# Mutating an antibody Fv against a Pseudomonas sugar-binding protein

The target, a sugar-binding protein from Pseudomonas (possibly a single domain of it): MQGRLSESINARGEQTHFRYDARGYLIESERPDGRIDRYEVDAAGQLMRYIDPAQKKLQFRYNRSGRVVERLDASG

The starting Fv, with its heavy (H:) and light (L:) chains each numbered sequentially: VH: EVQLVESGGGLVQPGGSLRLSCAASGFNFLLIFMHWVRQAPGKGLEWVAYILAVGSITSYADSVKGRFTISADTSKNTAYLQMNSLRAEDTAVYYCARDDQDEGFGLAYWGQGTLVTVSS VL: DIQMTQSPSSLSASVGDRVTITCRASQSIGNYLAWYQQKPGKAPKLLIYSASSLHSGVPSRFSGSRSGTDFTLTISSLQPEDFATYYCQQTSSIGSGETFGQGTKVEIK

Every structure and effect described here comes from computational prediction, not from measurement.

## CDR-H1 and CDR-L3

Candidate 1, H:L31F, is computed to be favorable. In CDR-H1, H:Leu31 rests against target Tyr50, whereas the phenylalanine lies against target Arg31 and Asp37. Its flat ring may cover these side chains better than a branched leucine can. Elsewhere, H:Leu30 reaches target Thr16, and in the framework H:Thr74 hydrogen-bonds to target Ser8 while H:Ser75 pairs backbones with target Ile9. This candidate becomes the current lead.

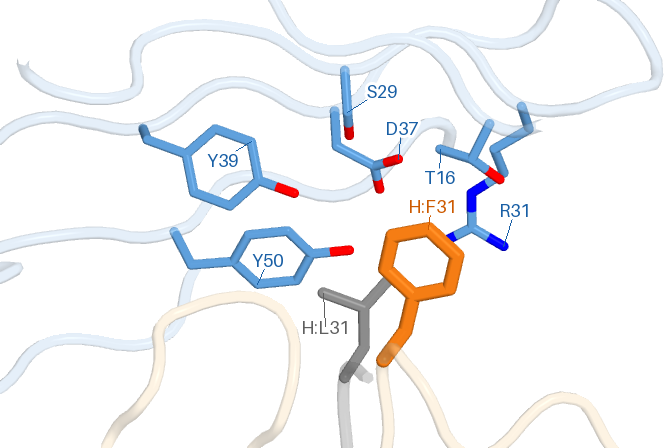
H:L31F, with the old side chain in gray, the new one in orange and target residues, including Arg31, Asp37 and Tyr50, in blue. These views use one predicted model apiece and draw its polar contacts as dashes; only those that persist from model to model count as bonds in the text.

Candidate 2 carries L:S92Y, and computed binding goes down sharply. L:Ser92 in CDR-L3 shares a backbone hydrogen bond with target Arg71, but with tyrosine the complex cannot be modelled reliably. A bulky ring may keep the two backbones from approaching. The serine stays.

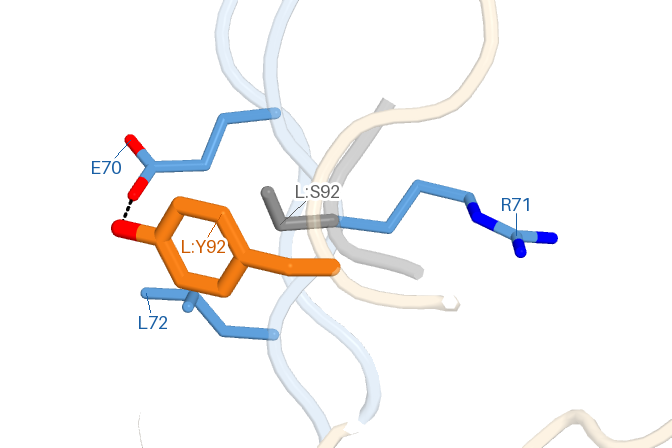
L:S92Y beside target Glu70, Arg71 and Leu72.

Candidate 3, the neighboring mutation L:T91I, is computed to be strongly unfavorable. The backbone of L:Thr91 hydrogen-bonds to target Arg71, and the mutant has no dependable placement on the target. Since that bond does not use the side chain, threonine may matter for the shape of the loop. The current lead is unchanged.

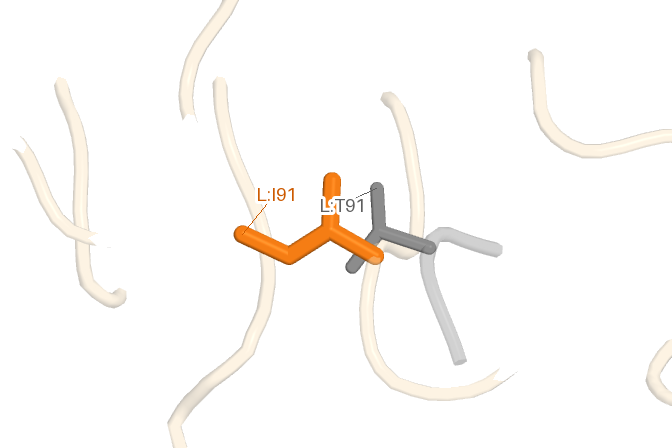
L:T91I, with no target residue near enough to be drawn.

## CDR-H2 and the surface around target Phe60

With H:L52F in candidate 4, computed binding goes up. H:Leu52 in CDR-H2 only grazes target Phe60, while the phenylalanine settles against both target Tyr50 and Phe60. The larger ring probably fills space that leucine leaves open beside these aromatic residues. The mutation joins H:L31F in the current lead.

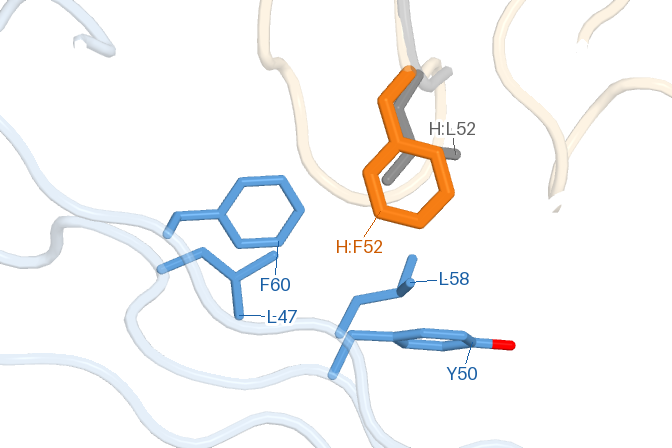
H:L52F among target Leu47, Tyr50, Leu58 and Phe60.

## The loops around target Arg71 and Asp73

Candidate 5 introduces L:Y32F, and computed binding goes down steeply. L:Tyr32 in CDR-L1 lies against target Leu72, Asp73 and Gly76, and hydrogen-bonds to the side chain and backbone of Asp73. Phenylalanine preserves the packing but loses the hydrogen bonds, which points to the hydroxyl as the important feature. A new contact between H:Phe52 and target Leu47 does not compensate, and the tyrosine is retained.

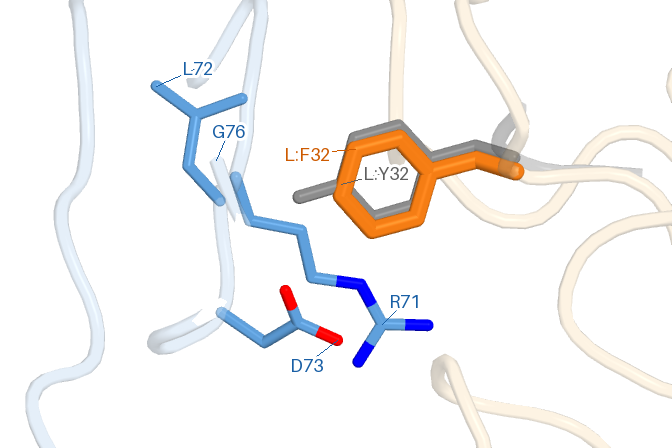
L:Y32F next to target Leu72, Asp73 and Gly76.

Candidate 6, H:F105L, is computed to be unfavorable. From CDR-H3, H:Phe105 spans target Leu58, Arg71, Leu72 and Asp73, but leucine reaches only Arg71. Hydrophobic character alone seems insufficient without the breadth of the ring. The mutation is dropped.

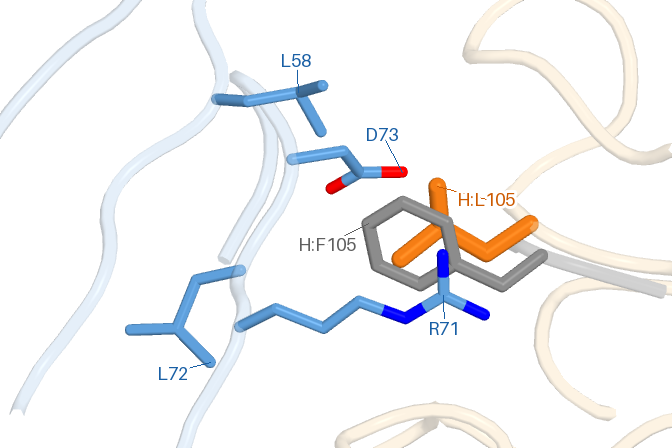
H:F105L with target Leu58, Arg71, Leu72 and Asp73.

Candidate 7 combines L:Y32D + L:S92F + L:S93V, and computed binding goes down by a wide margin. In the current lead, L:Tyr32 hydrogen-bonds to target Asp73, both serines hydrogen-bond to target Arg71, and L:Ser93 also touches target Glu70. The mutant yields no trustworthy complex. Earlier results make L:32 and L:92 plausible causes, but the effects cannot be separated, and none of the mutations is kept.

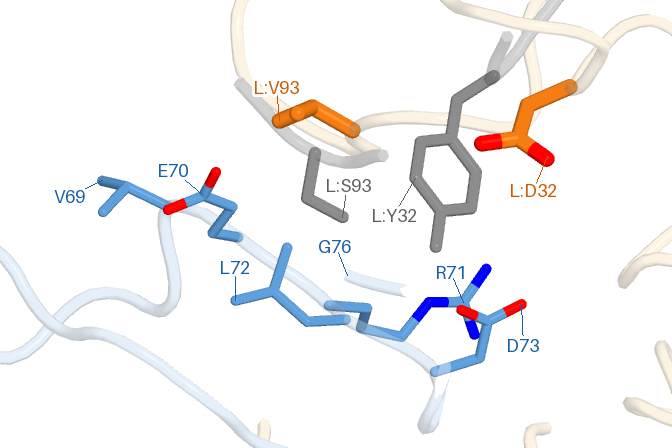
L:Y32D and L:S93V near target Glu70, Arg71, Leu72 and Asp73.

Candidate 8, L:S93G, is computed to be favorable. Glycine gives up the serine's contact with target Glu70 and its hydrogen bond to Arg71, and merely brushes target Val69 and Glu70. L:Ser92 gains a hydrogen bond to the backbone of target Arg71, while L:Glu98 loses its salt bridge to that arginine. These exchanges do not clearly explain the gain, though a flexible glycine may let CDR-L3 sit more easily along the target strand. The current lead takes on L:S93G.

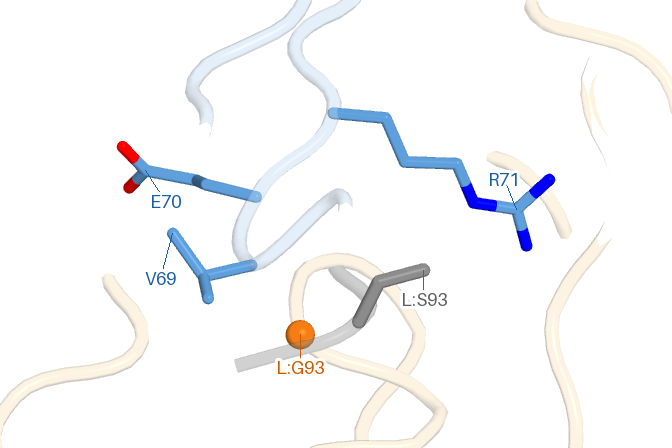
L:S93G alongside target Val69, Glu70 and Arg71.

## The heavy-chain loops and their light-chain neighbors

For candidate 9, H:L30E + H:G55W + L:T91Y, computed binding goes down sharply. Beforehand, H:Leu30 rests on target Thr16 and Phe18, H:Gly55 skims target Leu47, and the L:Thr91 backbone bonds to target Arg71. Afterward, no arrangement is predicted with confidence. A charge at a packing site, an oversized tryptophan or a disturbed CDR-L3 could each be responsible. The whole set is discarded.

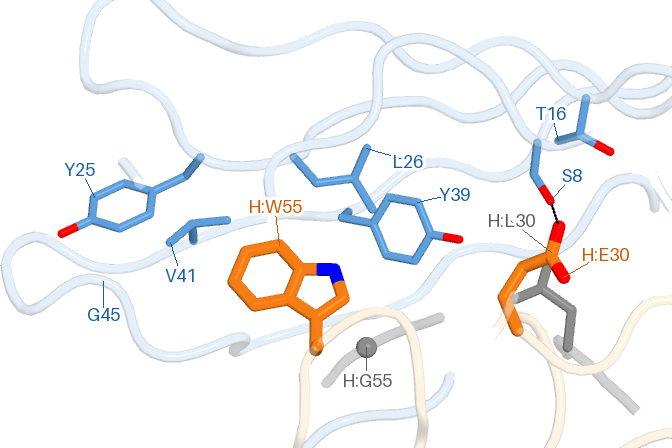
H:G55W and H:L30E with target residues including Thr16, Leu26, Tyr39 and Val41.

Candidate 10 alters CDR-H3 with H:D102Q + H:G104H + H:F105I and is computed to be highly unfavorable. The salt bridge from H:Asp102 to target Lys56 disappears, as does the broad packing of H:Phe105, and neither replacement finds a lasting partner. The Fv sits differently on the target, so that H:104 trades a faint contact with target Asp73 for one with Tyr20. The loop may have lost its anchors, although no single mutation can be blamed. The current lead stands.

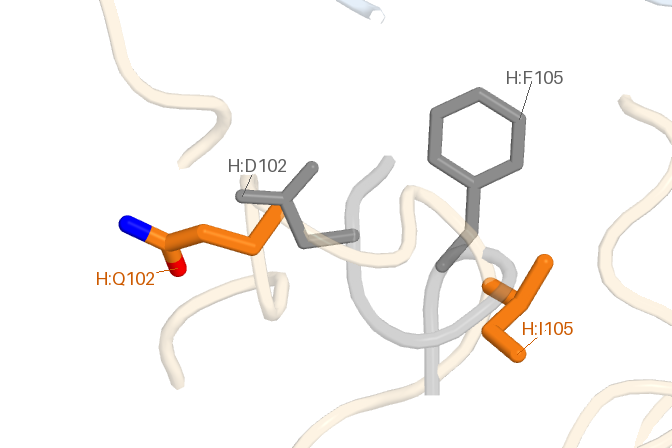
H:F105I and H:D102Q, with the old binder laid onto the new pose and no target residue close enough to draw.

Computed binding goes down for candidate 11, H:I57T. H:Ile57 in CDR-H2 touches target Leu47 and Phe60, and threonine keeps only Phe60. The smaller, more polar side chain probably covers this hydrophobic patch less well. The L:Gly95 backbone gains a hydrogen bond to target Arg67, but the mutation is not carried forward.

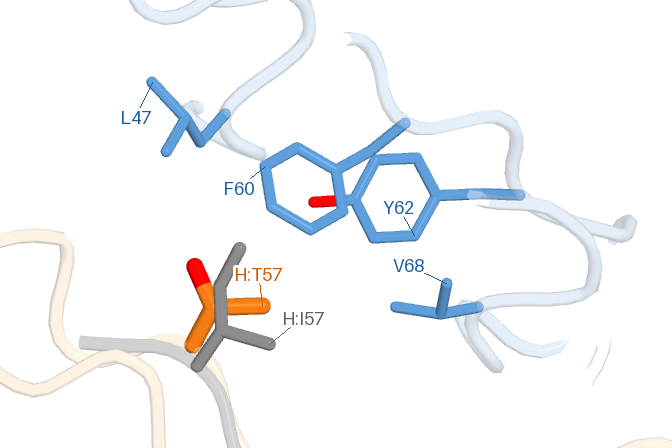
H:I57T facing target Leu47, Phe60, Tyr62 and Val68.

Candidate 12, H:I57M, is computed to be strongly unfavorable. Methionine touches target Leu47 and Phe60 just as isoleucine does, so the contacts do not explain the loss. Threonine shares isoleucine's branching near the backbone and costs less, which suggests that a compact, branched shape matters here. Isoleucine remains.

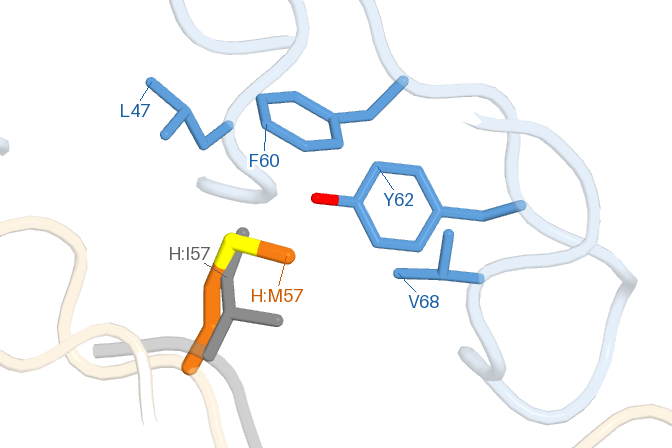
H:I57M facing target Leu47, Phe60, Tyr62 and Val68.

In candidate 13, H:F105K sends computed binding far down. The ring that covers target Leu58 and Arg71 through Asp73 is gone, and the predicted placement of the Fv becomes uncertain. Lysine lacks that flat surface and would also bring a positive charge near target Arg71, and both changes probably hurt. The current lead keeps phenylalanine.

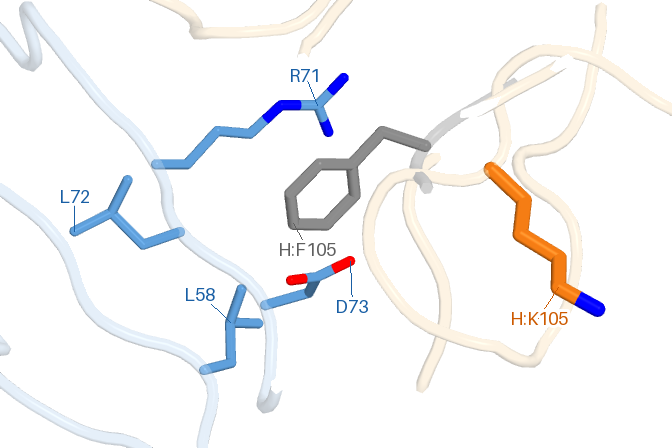
H:F105K laid onto the earlier design's pose, with target Leu58, Arg71, Leu72 and Asp73.

Candidate 14, H:D102T, is computed to be very unfavorable. H:Asp102 forms a salt bridge with target Lys56, and the threonine variant gives no reliable model of the complex. Like the glutamine in candidate 10, threonine is neutral, so the charge pair appears to help hold CDR-H3 in place. The aspartate stays.

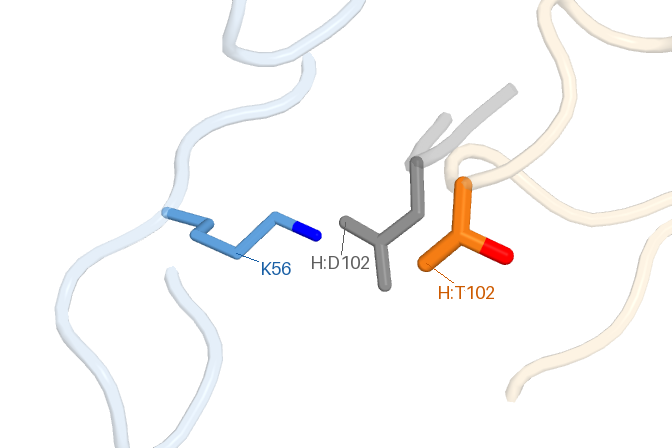
H:D102T opposite target Lys56.

Candidate 15 carries L:Y32K, and computed binding goes down steeply. Lysine forms a salt bridge with target Asp73 in place of the tyrosine's hydrogen bonds to that residue and its packing against Leu72 and Asp73. L:Ser92 also loses a hydrogen bond to the backbone of target Arg71. A complementary charge seems a poor substitute for a ring bearing a hydroxyl, and the mutation is set aside.

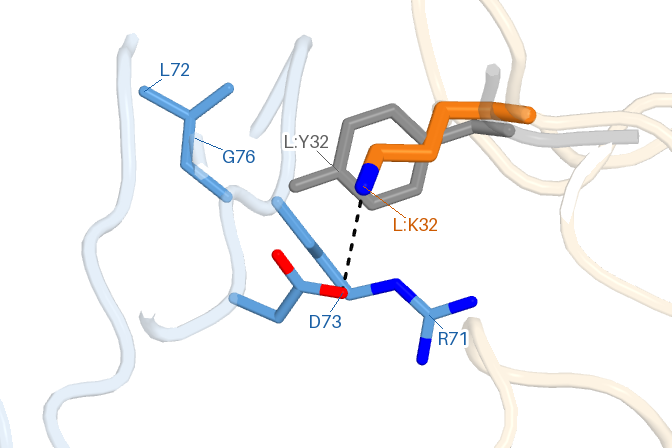
L:Y32K near target Arg71, Leu72, Asp73 and Gly76.

Candidate 16, H:F52M, is computed to be strongly unfavorable. In the current lead, H:Phe52 contacts target Tyr50, Leu58 and Phe60, and methionine lets go of Phe60. L:Thr91 and L:Ser92 also lose hydrogen bonds to target Arg71, although H:Tyr50 now packs against it, L:Glu98 regains its salt bridge and L:Ile94 meets target Glu70. Neither leucine nor methionine engages target Phe60 well, which suggests a preference for an aromatic ring. H:Phe52 is retained.

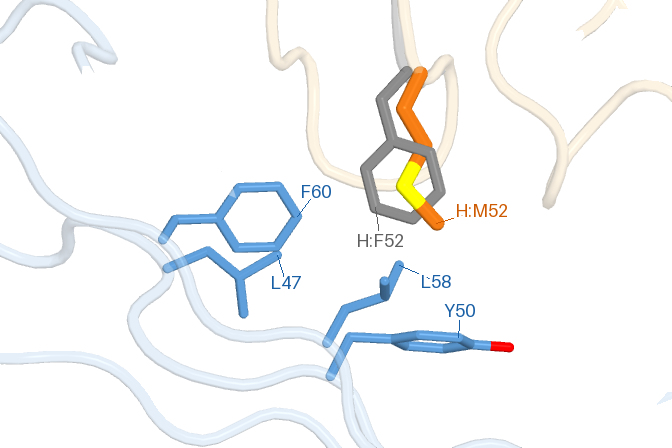
H:F52M among target Leu47, Tyr50, Leu58 and Phe60.

With H:G104V + H:F105R + L:Y32N in candidate 17, computed binding goes down sharply. H:Val104 reaches target Leu58, where glycine only skims Asp73. H:Arg105 lies against target Arg71 and bonds to its backbone, but it brings like charges together and gives up the ring's other contacts. L:Asn32 scarcely reaches target Asp73.

H:Phe31, H:Tyr50 and H:Ile57 gain packing, while the heavy-chain framework loses hydrogen bonds to target Ser8, Ile9 and Ala11. Given the single mutations at H:105 and L:32, removing those rings probably contributes, and the effect of the valine is unknown. The current lead does not change.

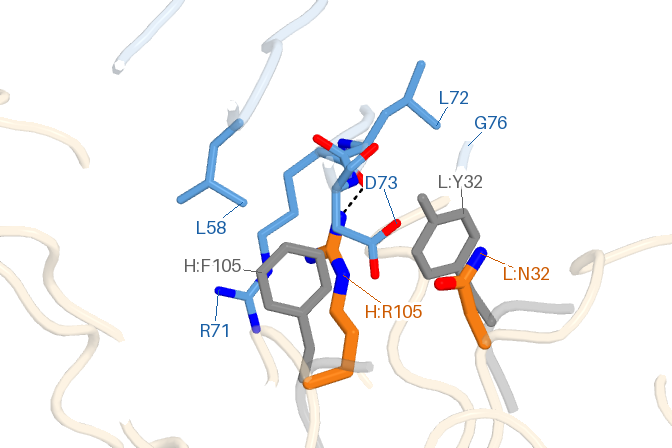
H:F105R and L:Y32N with target Leu58, Arg71, Leu72, Asp73 and Gly76.

Candidate 18, H:N28D + H:G55Y + L:S92G, is computed to be favorable. H:Asn28 in CDR-H1 hardly meets target Asn10, whereas aspartate forms a salt bridge with target Arg31. H:Gly55 only skims target Leu47, while tyrosine lies against target Leu26, Tyr39, Val41 and Leu47 and hydrogen-bonds to the Leu26 backbone.

L:Gly92 loses the serine's hydrogen bonds to target Arg71, but L:Gly93 takes over the backbone pairing. H:Tyr50 also gains contact with target Arg71, and L:Ile94 with target Glu70. The charge pair, the newly covered hydrophobic patch and the rearranged loop could all help, but none is tested alone. All three mutations enter the current lead.

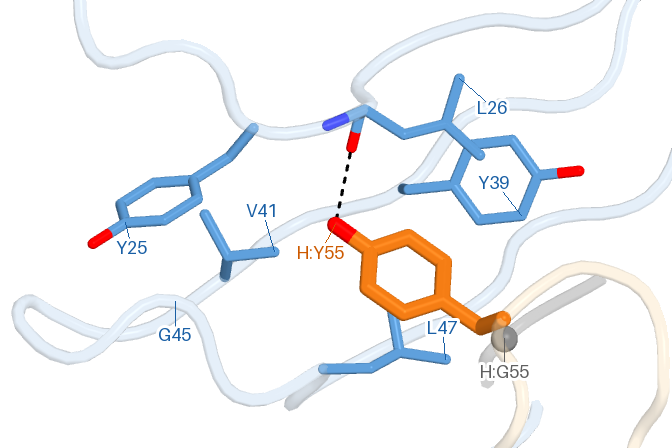
H:G55Y with target residues including Leu26, Tyr39, Val41 and Leu47.

## The interface as a whole

The best design is candidate 18, which carries H:N28D + H:L31F + H:L52F + H:G55Y + L:S92G + L:S93G. Its computed binding is far above that of the starting Fv, and its interface is predicted with confidence.

Its sequence: VH: EVQLVESGGGLVQPGGSLRLSCAASGFDFLFIFMHWVRQAPGKGLEWVAYIFAVYSITSYADSVKGRFTISADTSKNTAYLQMNSLRAEDTAVYYCARDDQDEGFGLAYWGQGTLVTVSS VL: DIQMTQSPSSLSASVGDRVTITCRASQSIGNYLAWYQQKPGKAPKLLIYSASSLHSGVPSRFSGSRSGTDFTLTISSLQPEDFATYYCQQTGGIGSGETFGQGTKVEIK

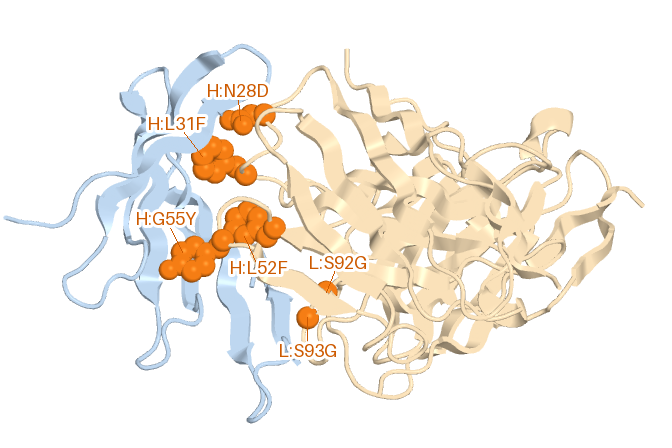
The whole final complex, with the target in pale blue, the binder in pale orange and side chains that differ from the start as orange spheres.

The predictions favor aromatic side chains spread across the target's strands. Single mutations support phenylalanine at H:31 against target Arg31 and Asp37, at H:52 against target Tyr50 and Phe60, and at H:105 across target Leu58 and Arg71 through Asp73. At L:32 the preference is for tyrosine, which both packs and hydrogen-bonds at target Asp73. At H:57 it is for a branched, hydrophobic isoleucine against target Leu47 and Phe60. Tyrosine at H:55 appears to suit the patch around target Leu26, though its support comes only from a combination.

The predictions also favor acidic residues opposite the target's positive charges, most clearly H:Asp102 at target Lys56. H:Asp28 pairs with target Arg31, and H:Asp99 and L:Glu98 with target Arg71, but their individual worth is untested. CDR-L3 meets target Val69 through Arg71 largely through its backbone, and does best with threonine at L:91 and small residues at L:92 and L:93.

The changes to avoid, by these predictions, are larger side chains at L:91 or L:92, loss of the hydroxyl at L:32 or the charge at H:102, and threonine or methionine at H:57. The same holds for trading the rings at H:52 and H:105 for aliphatic chains, or placing a positive charge at H:105 beside target Arg71.